The target, an ankyrin repeat protein from Actinomycetes, has the sequence MAEGRTPLWRAVFAGKPDNARALVAAGADPHRPMMSGWSPARLAAAGPTPDLFGPPATLSDHESALLTESTRLRSVLGETYLLGLGLACVAGIDVAETTRRLHATPCTRDDNDLAVVGASDVPGGTVLTQPMGYRPQQQDVHERLSPGTFCYALYENPKSGTQGSLSRNGVLVAADLFPAGEAMENEPSDQVLLAYTCRHDAIAYACALTGLRLPDARPITGPPDVWLRLPN

The starting design, a 78-residue minibinder, has the sequence SKKERLKFIAEYAEELAKELEKEDPELAKQFLKQINENKARIDDLDDDDDDIDLGNGRFIVPAKVVNLDEFNKKIFGV

Co-folded model of the target and the binder:
Amino acid sequence: MAEGRTPLWRAVFAGKPDNARALVAAGADPHRPMMSGWSPARLAAAGPTPDLFGPPATLSDHESALLTESTRLRSVLGETYLLGLGLACVAGIDVAETTRRLHATPCTRDDNDLAVVGASDVPGGTVLTQPMGYRPQQQDVHERLSPGTFCYALYENPKSGTQGSLSRNGVLVAADLFPAGEAMENEPSDQVLLAYTCRHDAIAYACALTGLRLPDARPITGPPDVWLRLPN
Amino acid sequence: SKKERLKFIAEYAEELAKELEKEDPELAKQFLKQINENKARIDDLDDDDDDIDLGNGRFIVPAKVVNLDEFNKKIFGV
Repeated sequence: MAEGRTPLWRAVFAGKPDNARALVAAGADPHRPMMSGWSPARLAAAGPTPDLFGPPATLSDHESALLTESTRLRSVLGETYLLGLGLACVAGIDVAETTRRLHATPCTRDDNDLAVVGASDVPGGTVLTQPMGYRPQQQDVHERLSPGTFCYALYENPKSGTQGSLSRNGVLVAADLFPAGEAMENEPSDQVLLAYTCRHDAIAYACALTGLRLPDARPITGPPDVWLRLPN
Repeated sequence: SKKERLKFIAEYAEELAKELEKEDPELAKQFLKQINENKARIDDLDDDDDDIDLGNGRFIVPAKVVNLDEFNKKIFGV
């Protein structure tokens, strides 16, 4: 049975290679599996010092693809200003289907109307955005968008910080307090990896988790492909 | 401040853990462990420090103890 995080794991996660080396010199085992099958050595292979403990550990093709794509997403998203941004990423449906599911009507931008959100087609799905509003994160949006797929949403609240939420198959699955923070001990293997590769970057995490392969930051920063008015 | 916001969220997570305890005591214990670890990390922060190695662990809170509309009102409307 895999155990939770160790001091060595935390040193690797925090980007402290001298601390990690000192712990190994004192007897810590970099190859001991933990955190859904990850080890400090396998985590290091996904990070900035892949040879921290000798030749880099082998990542599966799936893990390597997630690492490559999450790294690319962080690069293309860059320093994205988040204040007040509402965001929803929905896998596997395009803007036309998103519009149908939301019963929405195309409209012009209106930053004073909570019912108005931007929507953009990206490879892998749809990005919904609202400058200065939380509409994309509301429970009805999750329930309408996630049938047959899943949706991850964020809201950057100036008062409390960024909060996340996940729905699957038409049902809200979870709230994600402190998104892009260190994974919980019982999270699935992919989420352990993505929490590391996208740490402190909740938008990149949302995109990577949902398989949305944004070619650039426009679906986040605007303008969207279309503005939509959601019904009450 | 960042430290105050993190304390607010940790206290809210404790309220959710109490509700979860009635339905899933083992998961509630895991939440409380994570909450206590986050509180220790928060206490070690300088007011303006964003040191990643002292950062916060995330909480994945099951939907059975969360309604997003009530959550948004609690977090945003206070």

The site centres on a target strand running from Leu172 to Leu177, with which a short binder strand pairs through backbone hydrogen bonds. The target loop that follows offers nonpolar Phe178 and Met184 among the acidic Glu182, Glu185 and Glu187, while the binder's third helix lies against the target's Gln139, Ser165 and Leu172. All structures and outcomes here are computed, reflecting the predicted quality of the interface without support from experiment.

The first mutant changes the binder's Ala13 to Ile, in the first helix, where alanine only grazes the target's Leu177. The modelled interface improves, and this becomes the working design. Isoleucine rests against Leu177, which the binder's Ile9 gives up, and the binder's Phe76 gains the target's Ser160 and Thr162. The larger side chain probably fills the space beside Leu177 better.

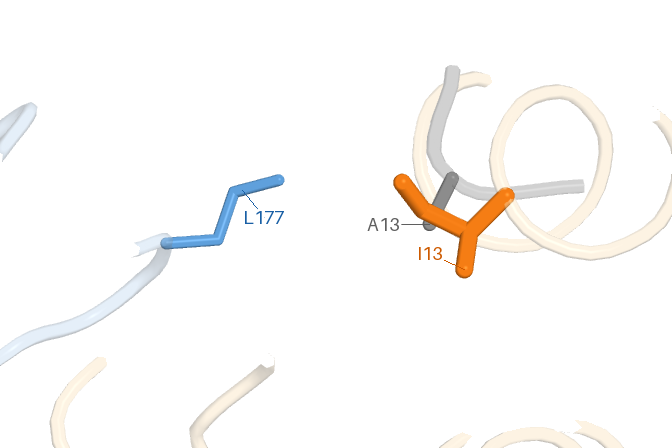
Ala13 to Ile beside the target's Leu177, with the old side chain gray, the new one orange and the target blue. Only one of the repeated predictions is pictured each time, with dashes for its possible hydrogen bonds; the text counts only contacts that most of the models share.

In the binder's third helix, Phe71 to Gly replaces a ring lying against the target's Ala175 and Leu177. The modelled interface deteriorates, so phenylalanine stays. Glycine makes no lasting contact, and the binder's Leu68 loses its hold on the target's Gln139 and Ala175. Having no side chain at all may loosen the helix, as glycine often does.

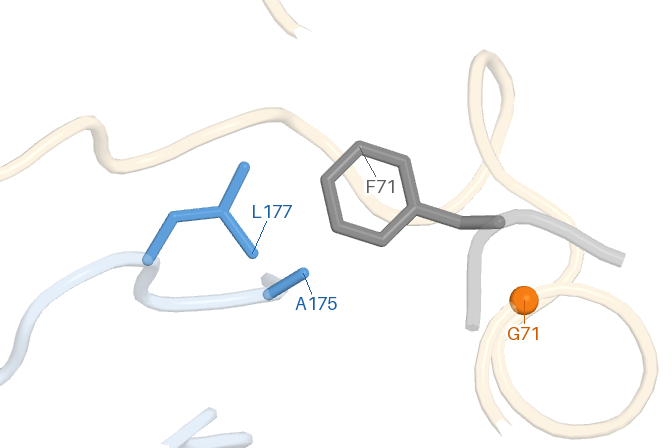
Phe71 to Gly, with the target's Ala175 and Leu177.

Pro62 to Val alters the binder's strand, where proline brushes the target's Val173 and Ala174. The change is dropped because the modelled interface deteriorates. Valine reaches the target's Leu172 and Ala175, but the binder's first two helices lose contacts with target Leu177, Phe178 and Met184. Proline's rigid backbone may help keep strand and helices aligned.

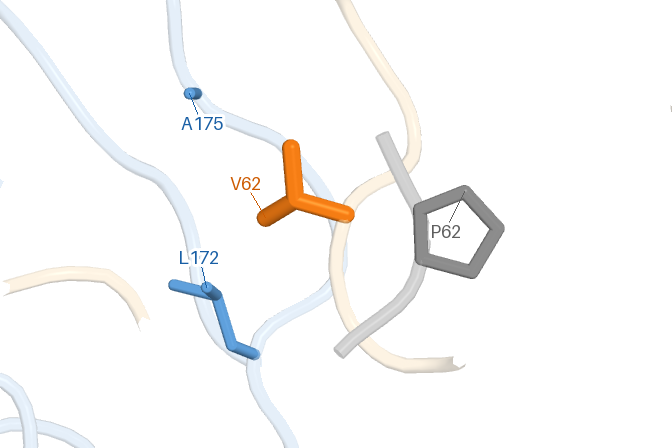
Pro62 to Val near the target's Leu172 and Ala175, with the old binder laid onto the new pose.

A double mutant combines Gln34 to Phe with Ala63 to Glu. The glutamine, in the binder's second helix, hydrogen-bonds to the target's Arg5; the alanine, just past the binder's strand, touches target Leu172 and pairs backbones with Val173. The modelled interface deteriorates sharply, and neither change is kept. The pose shifts, Phe34 finds no steady partner, and Glu63 meets the target's Val171 without the backbone pairing. A charge may suit this nonpolar spot poorly, though either change could be responsible.

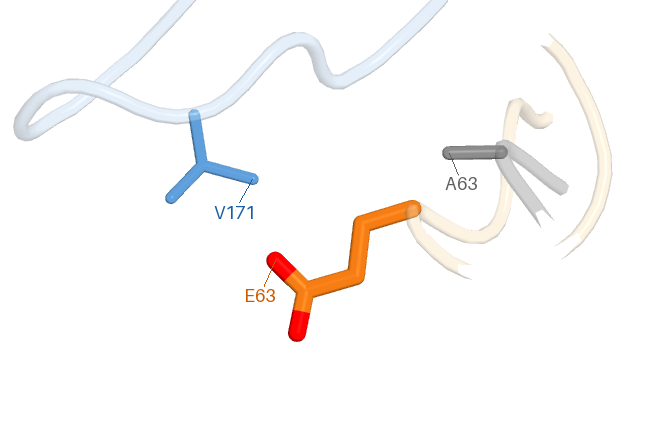
Ala63 to Glu near the target's Val171, with the old binder laid onto the new pose.

Pro62 to Met returns to the binder proline that skims the target's Val173 and Ala174. Here too the modelled interface deteriorates, and proline remains. Methionine hardly reaches Val173, while the binder's Phe31 parts from the target's Met184, as it did with valine. That two different nonpolar replacements both fall short suggests that backbone shape matters here.

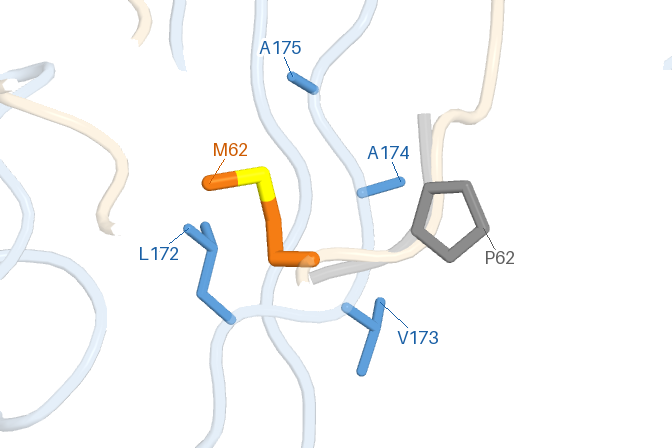
Pro62 to Met, with the target's Leu172 through Ala175.

Lys33 to Leu and Phe71 to Leu come together. In the binder's second helix the lysine forms a salt bridge with the target's Glu185, and in its third the phenylalanine covers target Ala175 and Leu177. The modelled interface improves, and both changes enter the working design. Leu33 only grazes the target's Met1 and Ala2, and Leu71 lightly touches the ring's former partners, but binder Val61, Asp69 and Phe76 gain target Leu177, Gln138 and Gly161, respectively. Leucine, which favors helices, may let its neighbours settle, although neither change can be credited alone.

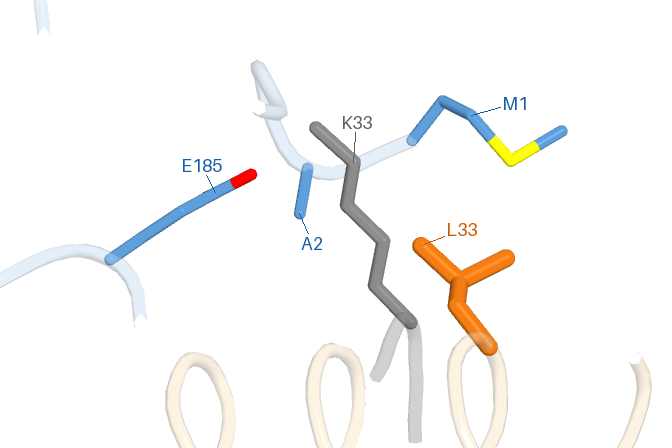
Lys33 to Leu, with the target's Met1, Ala2 and Glu185.

Leu68 to Thr changes a residue of the binder's third helix that nestles among the target's Gln139, Ser165, Leu172 and Ala175, its backbone hydrogen-bonded to Gln139. The modelled interface deteriorates severely, and leucine is retained. The mutant cannot be placed reliably on the target, so its contacts are unknown. Threonine is probably too short and polar for this space.

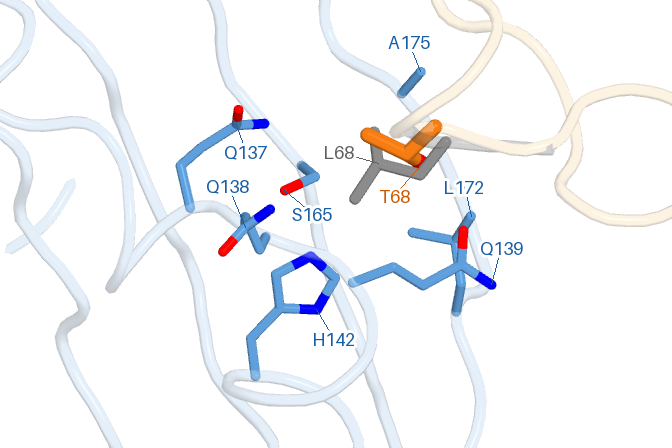
Leu68 to Thr among target residues including Gln139, Ser165, Leu172 and Ala175.

Ile60 to Phe, in the binder's strand, is paired with Ala63 to Pro. The isoleucine lies against the target's Met184 and Glu187, and the alanine against its Leu172 and Val173. Both changes are discarded, as the modelled interface deteriorates greatly. No dependable pose emerges. Proline lacks an amide hydrogen and could break the pairing with Val173, or phenylalanine could crowd the target loop; the two effects cannot be separated.

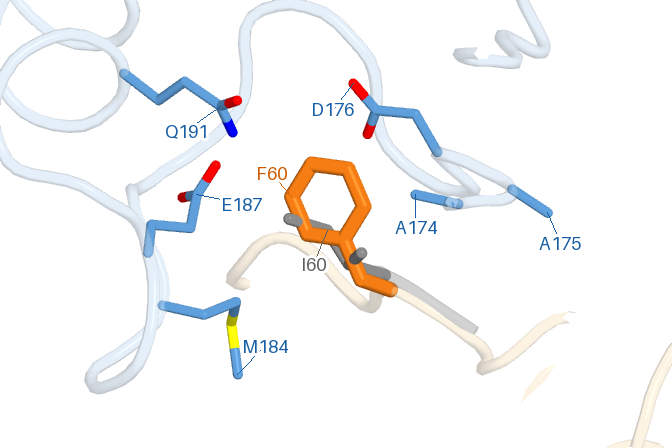
Ile60 to Phe, with target residues including Asp176, Met184 and Glu187.

The binder's Asp69, in the third helix, touches the target's Gln138 and hydrogen-bonds to the backbone of Gln139. With Asp69 to His, the modelled interface deteriorates, leaving the working design as it was. Histidine has no steady contact, and the binder's Asn67 and Leu68 lose their hydrogen bonds to Gln139 too. The short carboxylate seems to organize a small polar network.

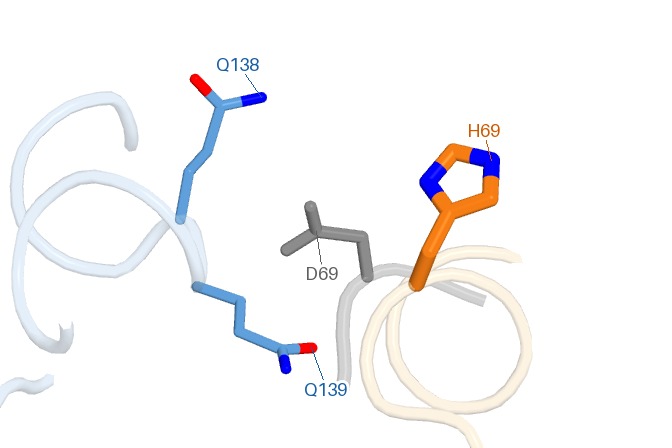
Asp69 to His beside the target's Gln138 and Gln139.

Asp69 to Gln replaces that same partner of target Gln138 and Gln139, alongside Ile75 to Phe, further along the binder helix, where isoleucine brushes target Ser160 and Leu177. The modelled interface deteriorates, and the pair is set aside. Phe75 settles on Leu177 and makes a backbone hydrogen bond to Ser160, but Gln69 disengages and the bonds to Gln139 vanish again. The resemblance to the histidine mutant points to the missing aspartate.

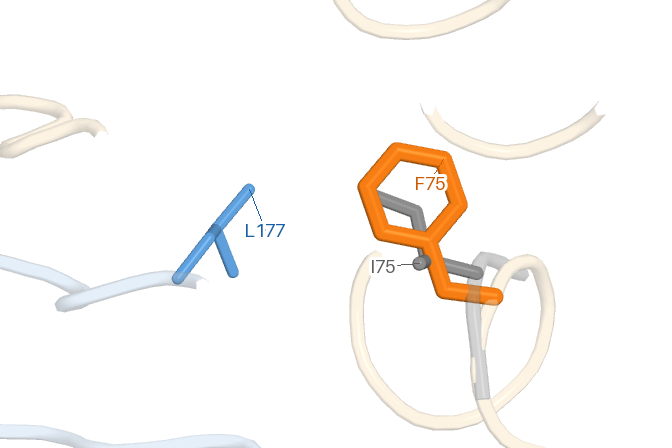
Ile75 to Phe beside the target's Leu177.

Gly57 to Ile falls in the loop before the binder's strand, where glycine lightly touches the target's Phe178 and Glu182. The modelled interface improves greatly, and the change joins the working design. Isoleucine merely grazes those residues and target Leu177. Elsewhere the binder's Arg5 gains a hydrogen bond to the target's Ser160 backbone, and its Ile13 leaves Leu177. These contacts do not explain so large a gain; a stiffer loop is one possibility.

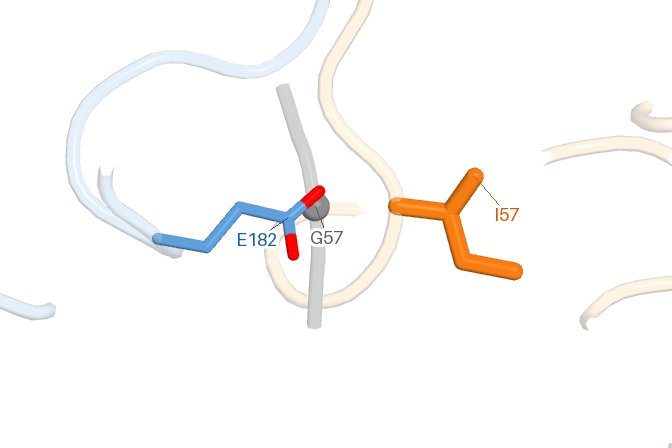
Gly57 to Ile beside the target's Glu182.

Arg58 to Val changes the adjacent binder residue, which forms salt bridges with the target's Asp176 and Glu187 and hydrogen bonds with its Glu182 and Tyr205. The modelled interface deteriorates steeply, so arginine stays. Valine still touches target Glu182 and Met184 but makes none of these polar bonds. This acidic patch appears to call for a long, positively charged hydrogen-bond donor.

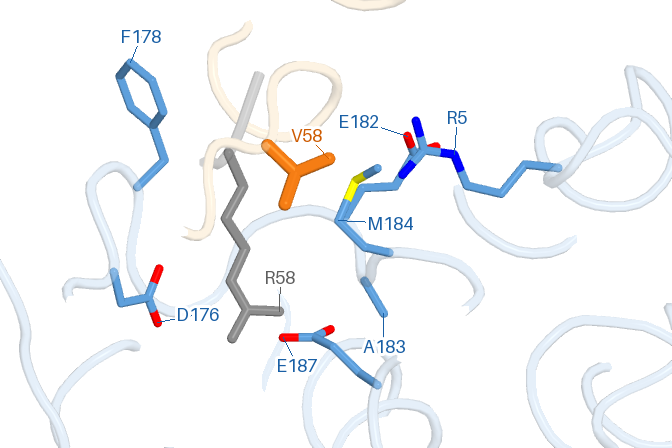
Arg58 to Val, with target residues including Asp176, Glu182, Met184 and Glu187.

In the binder's first helix, Arg5 to Leu replaces a side chain that rests on the target's Ser160 and hydrogen-bonds to its backbone. The modelled interface holds about level, and the change is not adopted. Leucine still touches Ser160. The binder's Leu6 gains target Phe178 while its Phe76 loses contacts along target Ser160 through Thr162, so gains and losses may cancel.

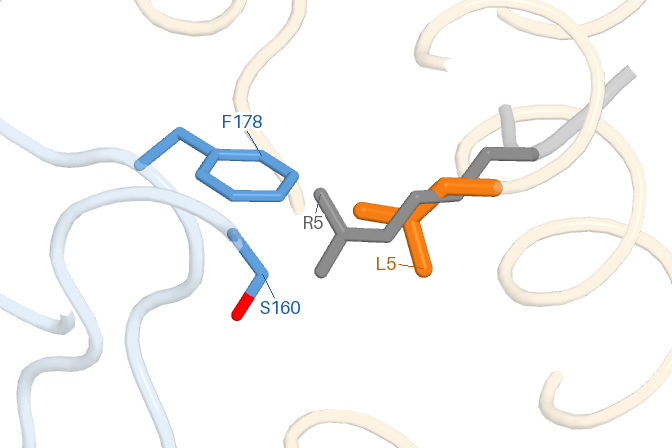
The binder's Arg5 to Leu, with the target's Ser160 and Phe178.

Glu23 to Ile, also in the binder's first helix, concerns a residue with no steady target contact. The modelled interface is essentially unchanged, and glutamate is left in place. Isoleucine finds no partner either, presumably because the position lies away from the site.

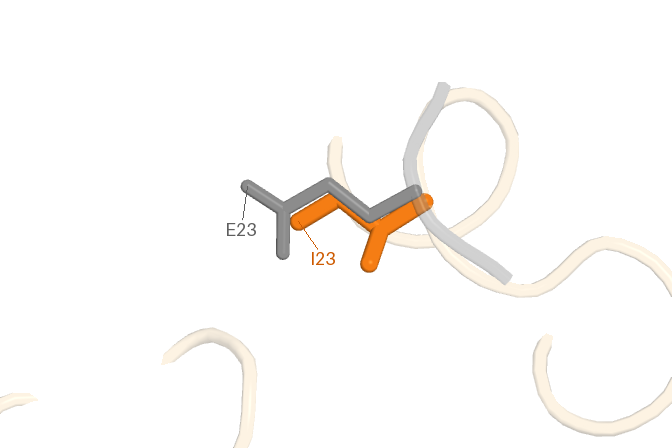
Glu23 to Ile, with no target residue close enough to be drawn.

Another mutant joins Leu6 to Phe, in the binder's first helix, with Phe59 to Gln, in its strand. The leucine grazes the target's Phe178; the phenylalanine lies on target Leu177 and pairs with its backbone. The modelled interface deteriorates badly, and neither is carried forward. Both new residues touch Phe178, and Gln59 keeps both interactions with Leu177, so the contacts explain little. Burying a polar amide on this nonpolar patch may be costly, but the bulkier Phe6 could also contribute.

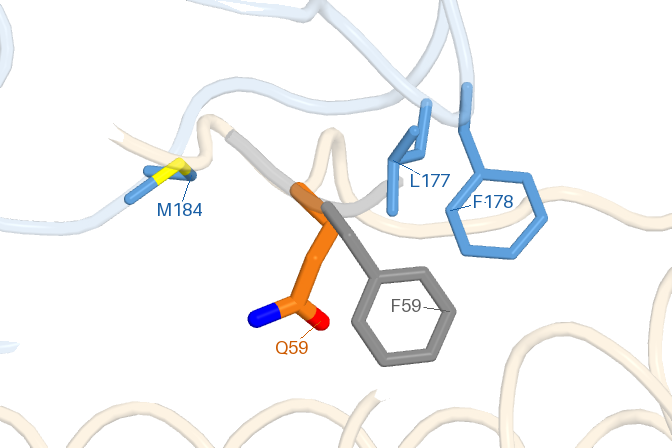
Phe59 to Gln, with the target's Leu177, Phe178 and Met184.

Arg5 to Met and Asn67 to Tyr replace binder residues that hydrogen-bond to the target's Ser160 and Gln139, respectively, the asparagine from the loop before the third helix. The modelled interface stays much the same, and the working design stands. Each new side chain touches the old partner without the hydrogen bond, and the binder's Leu6 and Phe76 respond as they did to leucine at position 5. Packing may compensate for the lost bonds.

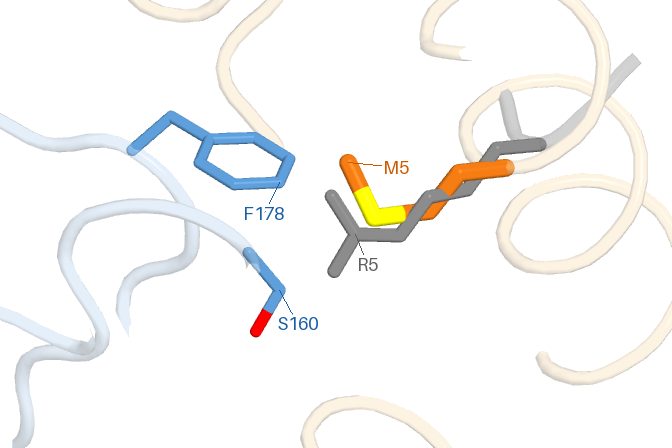
The binder's Arg5 to Met, with the target's Ser160 and Phe178.

The best design carries Ala13 to Ile, Lys33 to Leu, Gly57 to Ile and Phe71 to Leu. Its interface is predicted with confidence and improves greatly on the start. Its sequence is SKKERLKFIAEYIEELAKELEKEDPELAKQFLLQINENKARIDDLDDDDDDIDLGNIRFIVPAKVVNLDELNKKIFGV

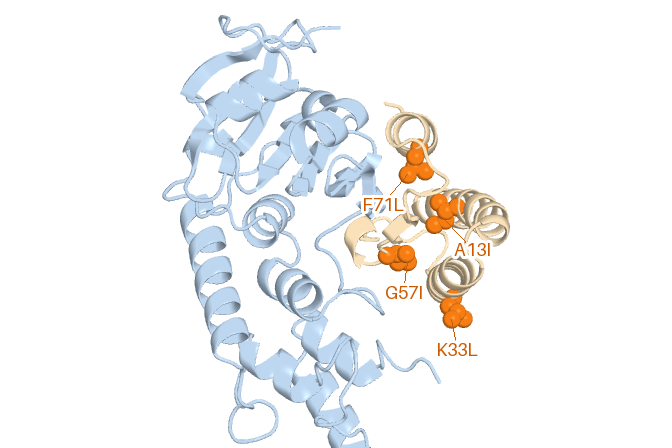
The final complex, with the target pale blue, the binder pale orange and side chains that differ from the start as orange spheres.

The predictions favor a binder whose residues 59, 61 and 63 pair backbones with the target's Leu177, Ala175 and Val173. On one side of this strand they favor arginine at binder position 58, facing the target's Asp176 and Glu187. On the other they favor leucine at 68, against target Leu172, and aspartate at 69, bonded to the backbone of target Gln139. In supporting roles, the binder is predicted to do better with proline at 62, isoleucine at 13 and especially 57, and leucines at 33 and 71 taken together. Positions 5, 23 and 67 appear tolerant.

The predictions disfavor shortening the binder's side chain at 58 or 68, replacing its Asp69 or Pro62, and placing glycine at 71. On the less certain evidence of double mutants, they also favor keeping its nonpolar Phe59, Ile60 and Ala63. A new local contact is not expected to help if it disturbs the strand pairing or the anchors on either side.